Varying a nanobody against lumazine synthase

Our target is bacterial 6,7-dimethyl-8-ribityllumazine synthase.

Here is its sequence: MREIKGRMDASGKRFVVIVSRWNELVTSALLSGALDELARHGEPEVEVIHVPGAWEIPAAASAAIEKKPPSAILALGCILQGETPHAGNLAAEVGSALMRMQVEKHLPIAWGILTPDSVEQALDRAGLKHGNKGREAALAAIEMADLLGRL

And here is the starting nanobody, which we number sequentially along the chain: QVQLQESGGGLVQPGGSLRLSCAASGFTSSIVRMSWVRQAPGEGREWVSSIKVSDGKTYYDDSVKGRFTIARDNVKNTLYLLMDSLKSDDTAVYYCTTENHAPGGPGLLTVWGQGTQVTVSS

Co-folded model of the target and the binder:
């Protein structure tokens, strides 16, 4: 039996972090968590791309891949359901586009986009009380970047 | 548009106290939440405390709970952070933020102040 596993080692790899600006109190916390986690696993090269909202994340991801493919991408955002009409459709469209890119380009795109009902709920998941989705996205991105390099 | 100006930072010894202020001006009727966020050297931005405008409820990060008090003067549109029992770990630039309703927009608009330095040194 042969088992192939990614290591939690980001050294020598390059990551692109795409973060949306709407609901920035939340998205800045996601970014801080993601960057700290990346640094803890080998201080890789990191490029941060700021976009207006979650809707613009797929375009930035597509352009970044075409210019110079990174080892992985982190997609960080917040779609506040009480403030954004059709938030479910927005999240689904963004997710579909990012999943397609991931499969077609053989490139991990870690999902760190929150769809909370309130700012309080979002902060709980982008901060210290219930983990940080940005950190979780960084952990997934590191493992997948390393795993795909072994396949 | 909302404009923010922080003040009250400075140098203080461990165990000391400071009061930060943040004056909000402009279209302040759009403000739904006011917050303090801090950034220590070499670190990311860390949410500290918030107050919700509609009901006055306050929220604190666990690291400052019991030591810091957030308060808002509704008449002056001024946000305060009373910091007691300060530790070296509290050294950071402290930013005032507002989360604002943006009609027709896809979410809340966050406005950031310029920040005020708090230094706690032994």
């Amino acid at each position: 039996m042969r088992e192939i596993k990614g290591r939690m080692d980001a050294s020598g790899k390059r990551f692109v972090v795409i973060v949306s600006r709407w609901n920035e109190l939340v998205t800045s916390a996601l970014l801080s968590g993601a960057l700290d986690e990346l640094a803890r696993h080998g201080e890789p090269e990191v490029e941060v791309i700021h976009v207006p909202g979650a809707w613009e994340i797929p375009a930035a991801a597509s352009a970044a891949i075409e210019k110079k493919p990174p080892s992985a991408i982190l997609a960080l955002g917040c779609i506040l359901q009480g403030e954004t009409p059709h938030a479910g459709n927005l999240a689904a469209e963004v997710g579909s586009a990012l999943m397609r890119m991931q499969v077609e380009k053989h490139l991990p795109i870690a999902w760190g986009i929150l769809t909370p009902d309130s700012v309080e709920q979002a902060l709980d998941r982008a901060g210290l009380k219930h983990g940080n989705k940005g950190r979780e996205a960084a952990l997934a991105a590191i493992e997948m970047a390393d795993l795909l390099g072994r396949l | 548009q909302v404009q923010l100006q922080e003040s009250g930072g400075g140098l203080v010894q461990p165990g000391g106290s400071l009061r930060l202020s943040c004056a909000a001006s402009g279209f302040t009727s759009s403000i739904v939440r006011m917050s303090w966020v801090r950034q220590a050297p070499g670190e990311g931005r860390e949410w500290v405390s918030s107050i919700k405008v509609s009901d006055g409820k306050t929220y604190y990060d666990d690291s400052v709970k019991g030591r810091f008090t957030i308060a808002r003067d509704n008449v002056k549109n001024t946000l305060y952070l009373l910091m007691d029992s300060l530790k070296s770990d509290d050294t950071a630039v402290y930013y005032c933020t507002t989360e604002n309703h943006a009609p027709g927009g896809p979410g809340l608009l966050t406005v950031w102040g310029q920040g005020t330095q708090v230094t706690v040194s032994s």

Every structure and effect we discuss is computed, and none has been confirmed by experiment.

We begin with Arg33His/Thr110His, in CDR1 and CDR3, a pair predicted to be severely damaging. In the starting design, Arg33 rests against the target's Val119 and forms a salt bridge with its Glu120, while Thr110 hydrogen-bonds to the target backbone at Glu24 and Leu25. A histidine ring may be unable to mimic that compact hydroxyl, but the variant cannot be placed reliably, and we cannot separate the two edits. We keep the starting design.

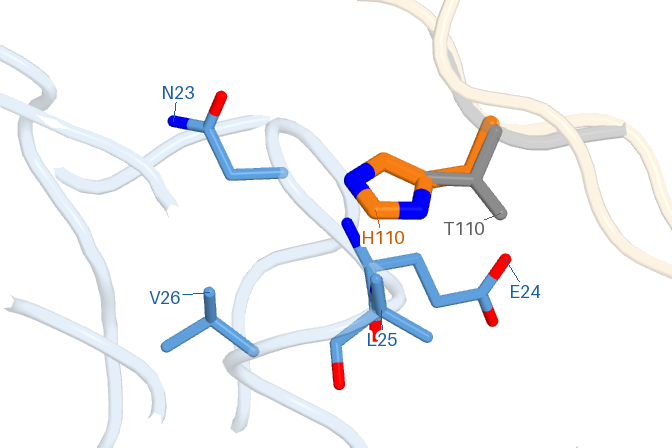
Thr110His is overlaid on the earlier pose near target Glu24 and Leu25, with the old side chain gray, the new one orange and target residues blue. Each close-up shows one of several predicted models, with close polar atoms joined by dashes; the text counts only contacts that most of the models share.

Next comes Leu108Phe in CDR3, which is predicted to be tolerated. Like leucine, phenylalanine hydrogen-bonds through its backbone to the target's Asn23 and lies against its Leu80 and Glu83. The ring also reaches target Val119. Elsewhere, binder Trp112 meets target Ser28, while binder His101 loses its hydrogen bond to Glu83. Perhaps the gains and losses cancel, and the leucine stays.

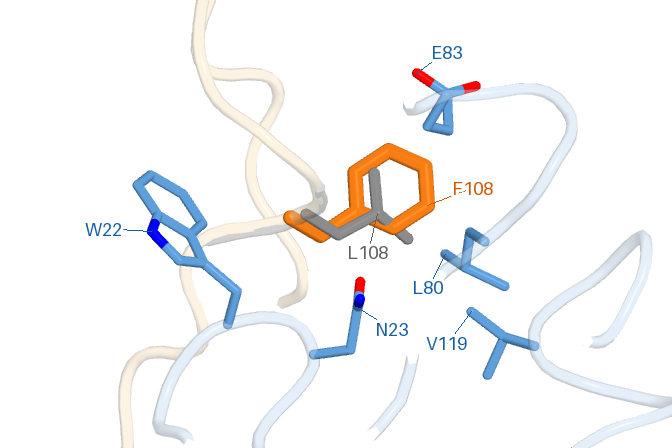
Leu108Phe is shown among target Asn23, Leu80, Glu83 and Val119.

Staying in CDR3, we try His101Lys, and this edit is predicted to be advantageous. Histidine makes a hydrogen bond to the target's Glu83, whereas lysine only grazes that residue, so direct contacts do not explain the gain. One possibility is that a positive charge is attracted to the glutamate even at a distance. We carry Lys101 forward in the best design so far.

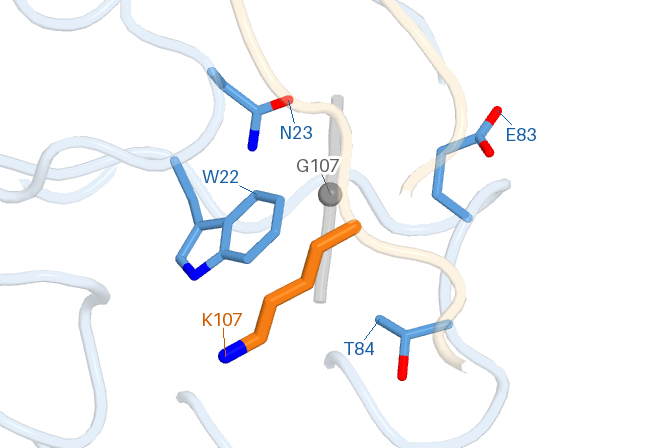
Gly107Lys is shown beside target Trp22, Asn23, Glu83 and Thr84.



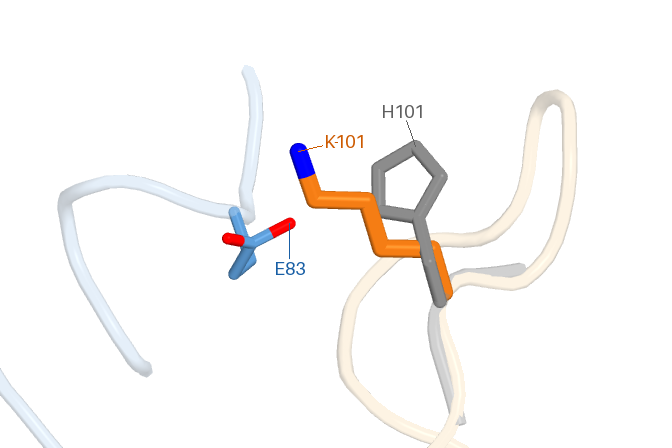
His101Lys is shown beside target Glu83.

One point of order: just before that lysine goes in, Gly107Lys in CDR3 is tried on the starting design, and is predicted to be severely damaging. The glycine lightly brushes the target's Trp22, Asn23, Glu83 and Thr84, and with lysine there no reliable complex emerges, perhaps for lack of room. Glycine is retained.

With Lys101 in place, the next step is Gly107Met, which is also predicted to be severely damaging. The glycine's light contacts give way to a model with no trustworthy placement. Because methionine is neutral, charge alone is unlikely to explain both results at this position. Bulk, or the loss of glycine's backbone freedom, is a better guess.

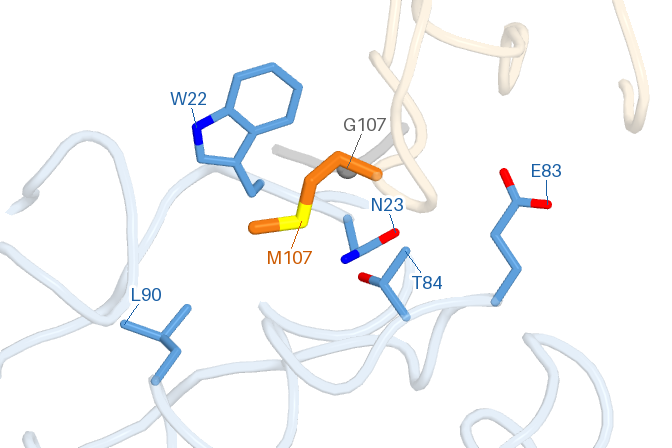
Gly107Met appears with target Trp22, Asn23, Glu83, Thr84 and Leu90.

What about Lys101Ser? Against the best design so far, it is predicted to be damaging. Lysine at least reaches the edge of the target's Glu83, while the short, neutral serine makes no consistent contact. That fits the idea that reach and positive charge are useful here, and we keep the lysine.

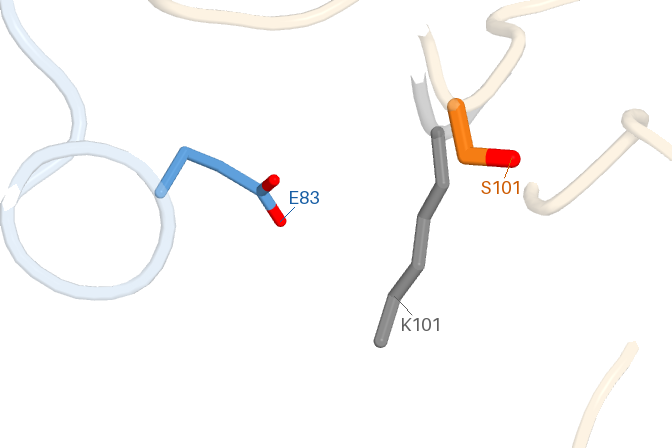
Lys101Ser is drawn next to target Glu83.

Moving to CDR2, Tyr59Gly is predicted to be tolerated. The tyrosine leans on the target's Glu120, and glycine gives up that contact. Since a whole aromatic ring can go with so little effect, this packing probably contributes little. There is no gain either, so Tyr59 remains.

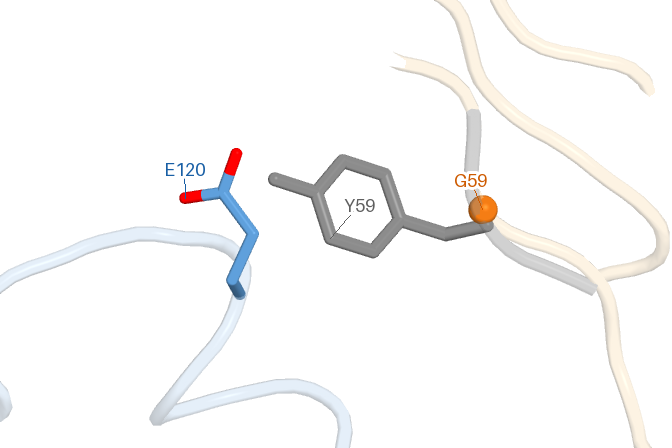
Tyr59Gly is shown with target Glu120.

Back in CDR3, Glu99Leu is predicted to be highly damaging. The binder's Glu99 sits against the target's Leu25, so you might expect a hydrophobic replacement to suit it. Yet the nanobody no longer finds a convincing position. That single contact does not explain the loss, though the carboxylate could be helping to organize the loop.

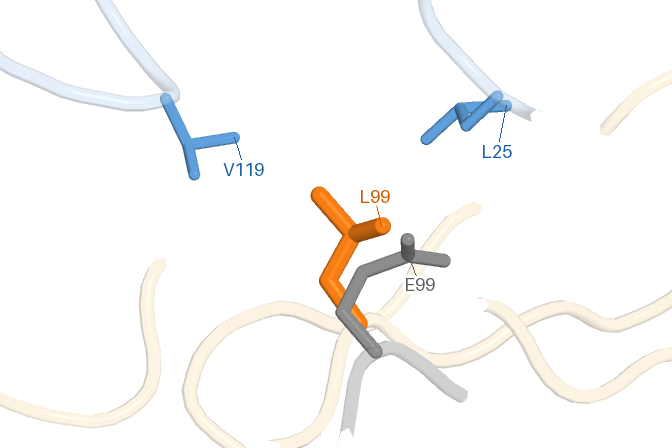
Glu99Leu appears beside target Leu25 and Val119.

Further along the loop, Ala102Tyr is predicted to be damaging. Alanine's methyl group touches the target's Trp22, while the much larger tyrosine holds no lasting contact with the target. The ring is presumably too big to occupy the same spot, so a larger side chain buys less packing. Alanine stays.

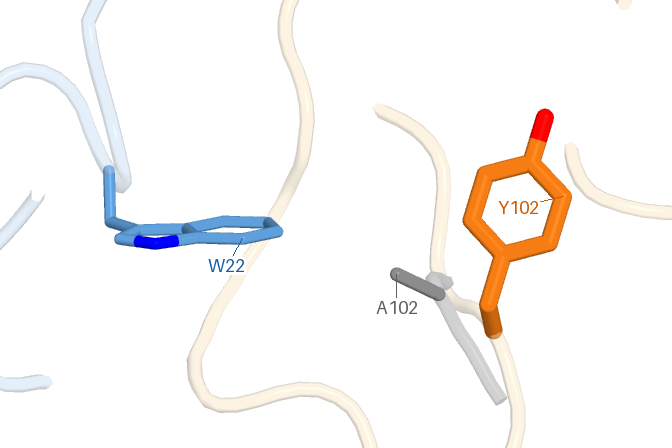
Ala102Tyr is drawn with target Trp22.

Then we have Leu109Thr, also in CDR3, and the prediction is that it is damaging. Threonine packs against the target's Trp22, which leucine only skims, but the neighbouring binder residue, Thr110, loses its hydrogen bond to the backbone of target Glu24. A beta-branched residue may shift the loop enough to trade a valuable bond for a lesser contact.

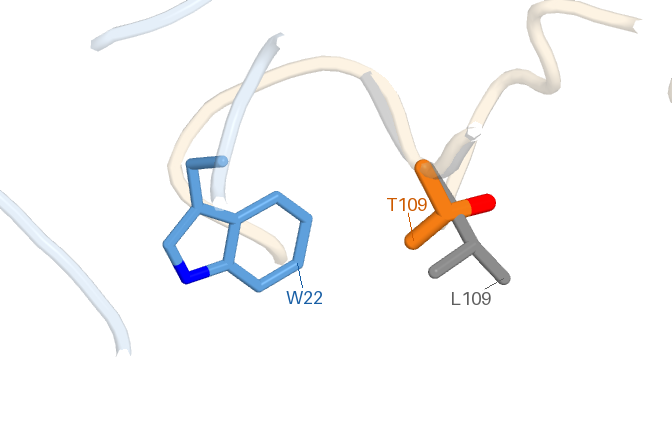
Leu109Thr is shown near target Trp22.

The following step combines two CDR3 edits, Glu99Trp/Pro106Met, and is predicted to be severely damaging. Beforehand, Glu99 contacts the target's Leu25, and Pro106 lies against target Trp22 while its backbone hydrogen-bonds to target Thr84. Afterwards, there is no dependable arrangement to inspect. The earlier leucine result makes position 99 a suspect, but the methionine may contribute too.

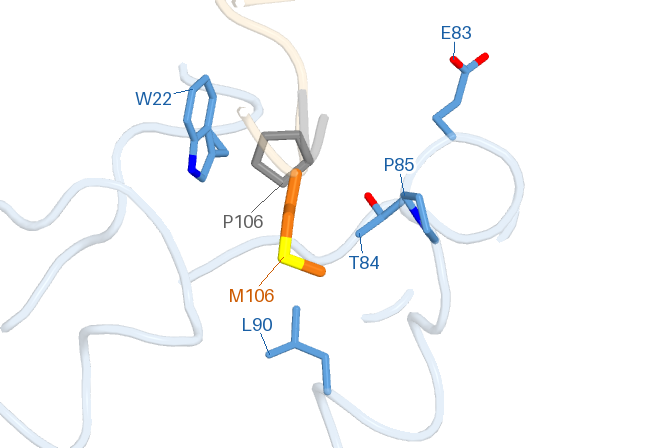
Pro106Met appears among target Trp22, Glu83, Thr84 and Pro85.

In CDR1, Arg33Phe is predicted to be advantageous. Phenylalanine keeps the packing against the target's Val119 and gives up arginine's salt bridge to Glu120, which gains a hydrogen bond from binder Tyr59. Binder Trp47 and Asp61 also lose contact with target Leu128. A plausible reading is that a hydrophobic ring suits the valine, and that the glutamate can find other partners. This becomes the best design so far.

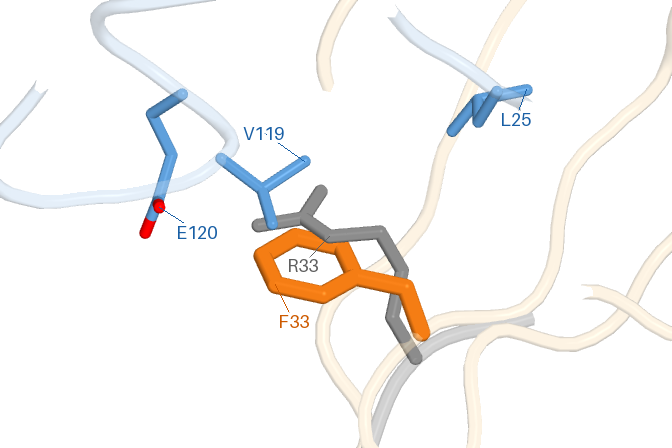
Arg33Phe is shown with target Leu25, Val119 and Glu120.

On that background, the CDR3 pair Glu99Asp/Lys101Arg is predicted to be strongly damaging. Both edits preserve charge, yet the nanobody sits differently on the target. The shorter Asp99 loses the contact with target Leu25, and Arg101 hydrogen-bonds to target Ser28, where lysine had been near Glu83. Side-chain length and shape seem to matter, although we cannot say which edit moves the binder.

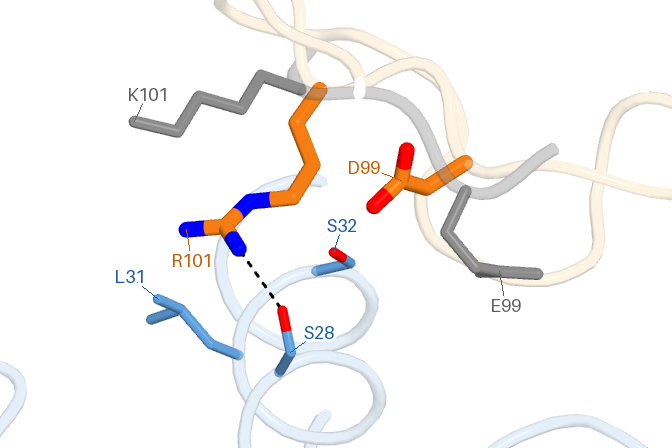
Glu99Asp/Lys101Arg is shown near target Ser28, Leu31 and Ser32, with the old binder overlaid on the new pose.

Glu99Leu now comes up again, this time with Phe33 present, and once more it is predicted to be highly damaging. The glutamate's contact with target Leu25 is replaced by no credible complex at all. Seeing this on two backgrounds strengthens the inference that Glu99 supplies something beyond hydrophobic packing.

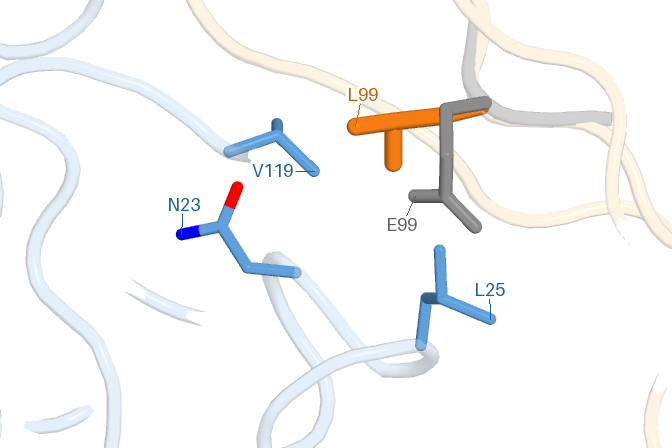
Glu99Leu is overlaid on the earlier pose beside target Asn23, Leu25 and Val119.

For Leu108His in CDR3, the predicted effect is damaging. Histidine preserves the backbone hydrogen bonds to the target's Asn23 and the packing against its Leu80 and Glu83. Elsewhere, binder Tyr59 loses its bond to target Glu120, and binder Lys65 comes close to the like-charged target Lys129. Since phenylalanine is tolerated here, histidine's polarity may be the trouble, though those distant changes could also count.

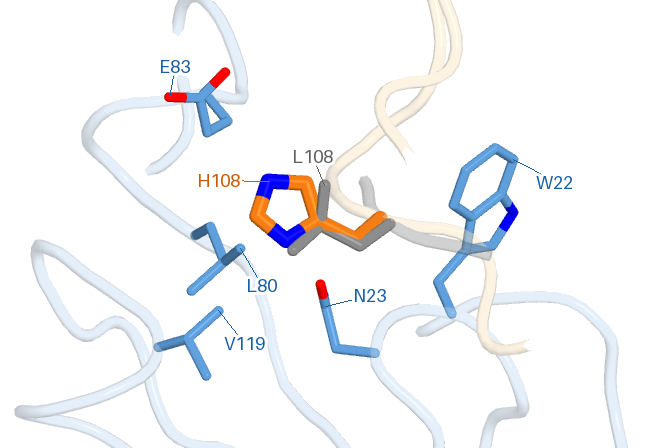
Leu108His is drawn among target Asn23, Leu80 and Glu83.

Now take Ser50Arg/Gly107Ala, spanning CDR2 and CDR3, which is predicted to be severely damaging. Ser50 makes only glancing contact with the target's Leu25 and Leu123, as Gly107 does around its Trp22 and Asn23. With both enlarged, the binder's placement becomes uncertain. Even a methyl group may be too much at 107, but the arginine could equally be responsible.

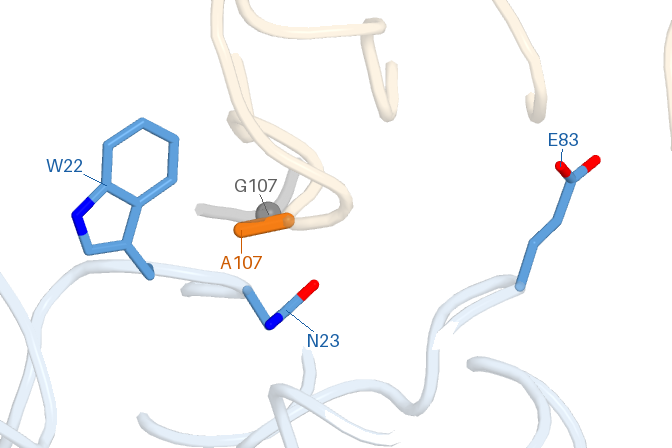
Gly107Ala appears with target Trp22, Asn23 and Glu83.

Another CDR3 pair, Ala102Val/Pro106Arg, is predicted to be advantageous. Valine maintains the contact with the target's Trp22. Arginine retains proline's packing on that ring and its backbone bond to target Thr84, and adds a salt bridge to target Glu56. The target's Glu83 also gains a salt bridge from binder Lys101 and a backbone-to-backbone bond with binder Gly107. Better charge pairing is a likely explanation, though neither edit is tested alone. We carry both forward.

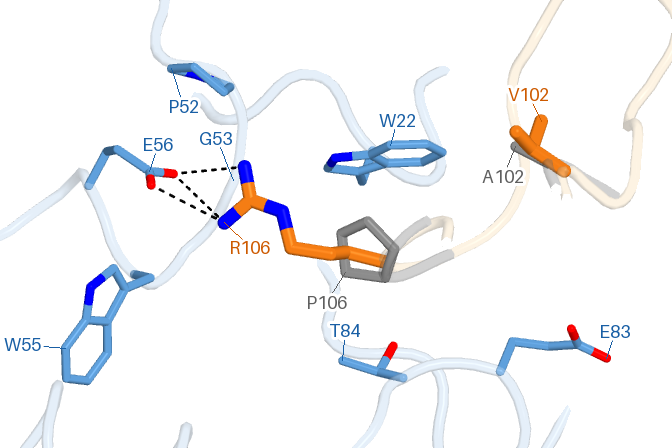
Ala102Val/Pro106Arg is shown with target Trp22, Glu56, Glu83 and Thr84.

From there we try Glu99Arg/Arg106Asn, again in CDR3, and it is predicted to be severely damaging. One edit reverses the charge beside the target's Leu25, and the other removes the charge that pairs with its Glu56. Either could hurt, and the modelled complex is too uncertain to tell them apart. Neither is kept.

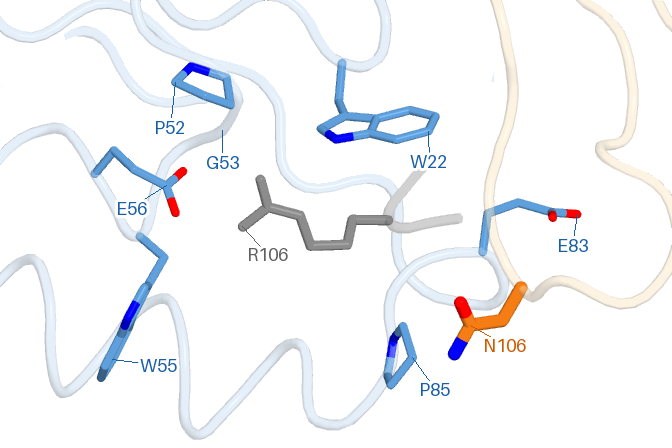
Arg106Asn is overlaid on the earlier pose near target Trp22, Trp55, Glu56 and Glu83.

The best design overall therefore carries Arg33Phe/His101Lys/Ala102Val/Pro106Arg. It is predicted to be far better than the start, with a confidently modelled interface.

Its sequence is: QVQLQESGGGLVQPGGSLRLSCAASGFTSSIVFMSWVRQAPGEGREWVSSIKVSDGKTYYDDSVKGRFTIARDNVKNTLYLLMDSLKSDDTAVYYCTTENKVPGGRGLLTVWGQGTQVTVSS

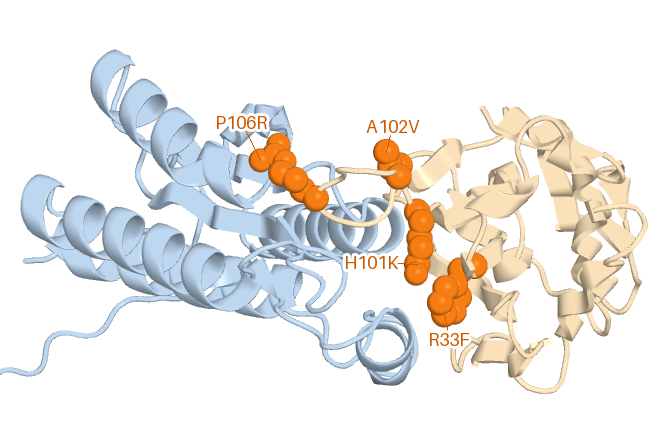
The whole complex is shown with the target pale blue, the binder pale orange and the side chains that differ from the start as orange spheres.

So what does this target want from a binder? The predictions favor an interface carried mainly by CDR3, with hydrogen bonds from binder residues 106, 107 and 108 to the target's Thr84, Glu83 and Asn23, and from binder Thr110 and Trp112 to its Glu24. They favor positive side chains facing the acidic residues, with Lys101 near target Glu83 and Arg106 near target Glu56. They also favor a compact residue at 102 against target Trp22, leucine or phenylalanine at 108, and phenylalanine at 33 against target Val119. The binder's Tyr59 appears dispensable.

Just as clearly, the predictions favor leaving the binder's Glu99 and Gly107 alone, since every variant that alters either fares far worse. And they argue against a bulky ring at 102, serine at 101, histidine at 108, and edits that disturb the hold of Thr110 on the target backbone.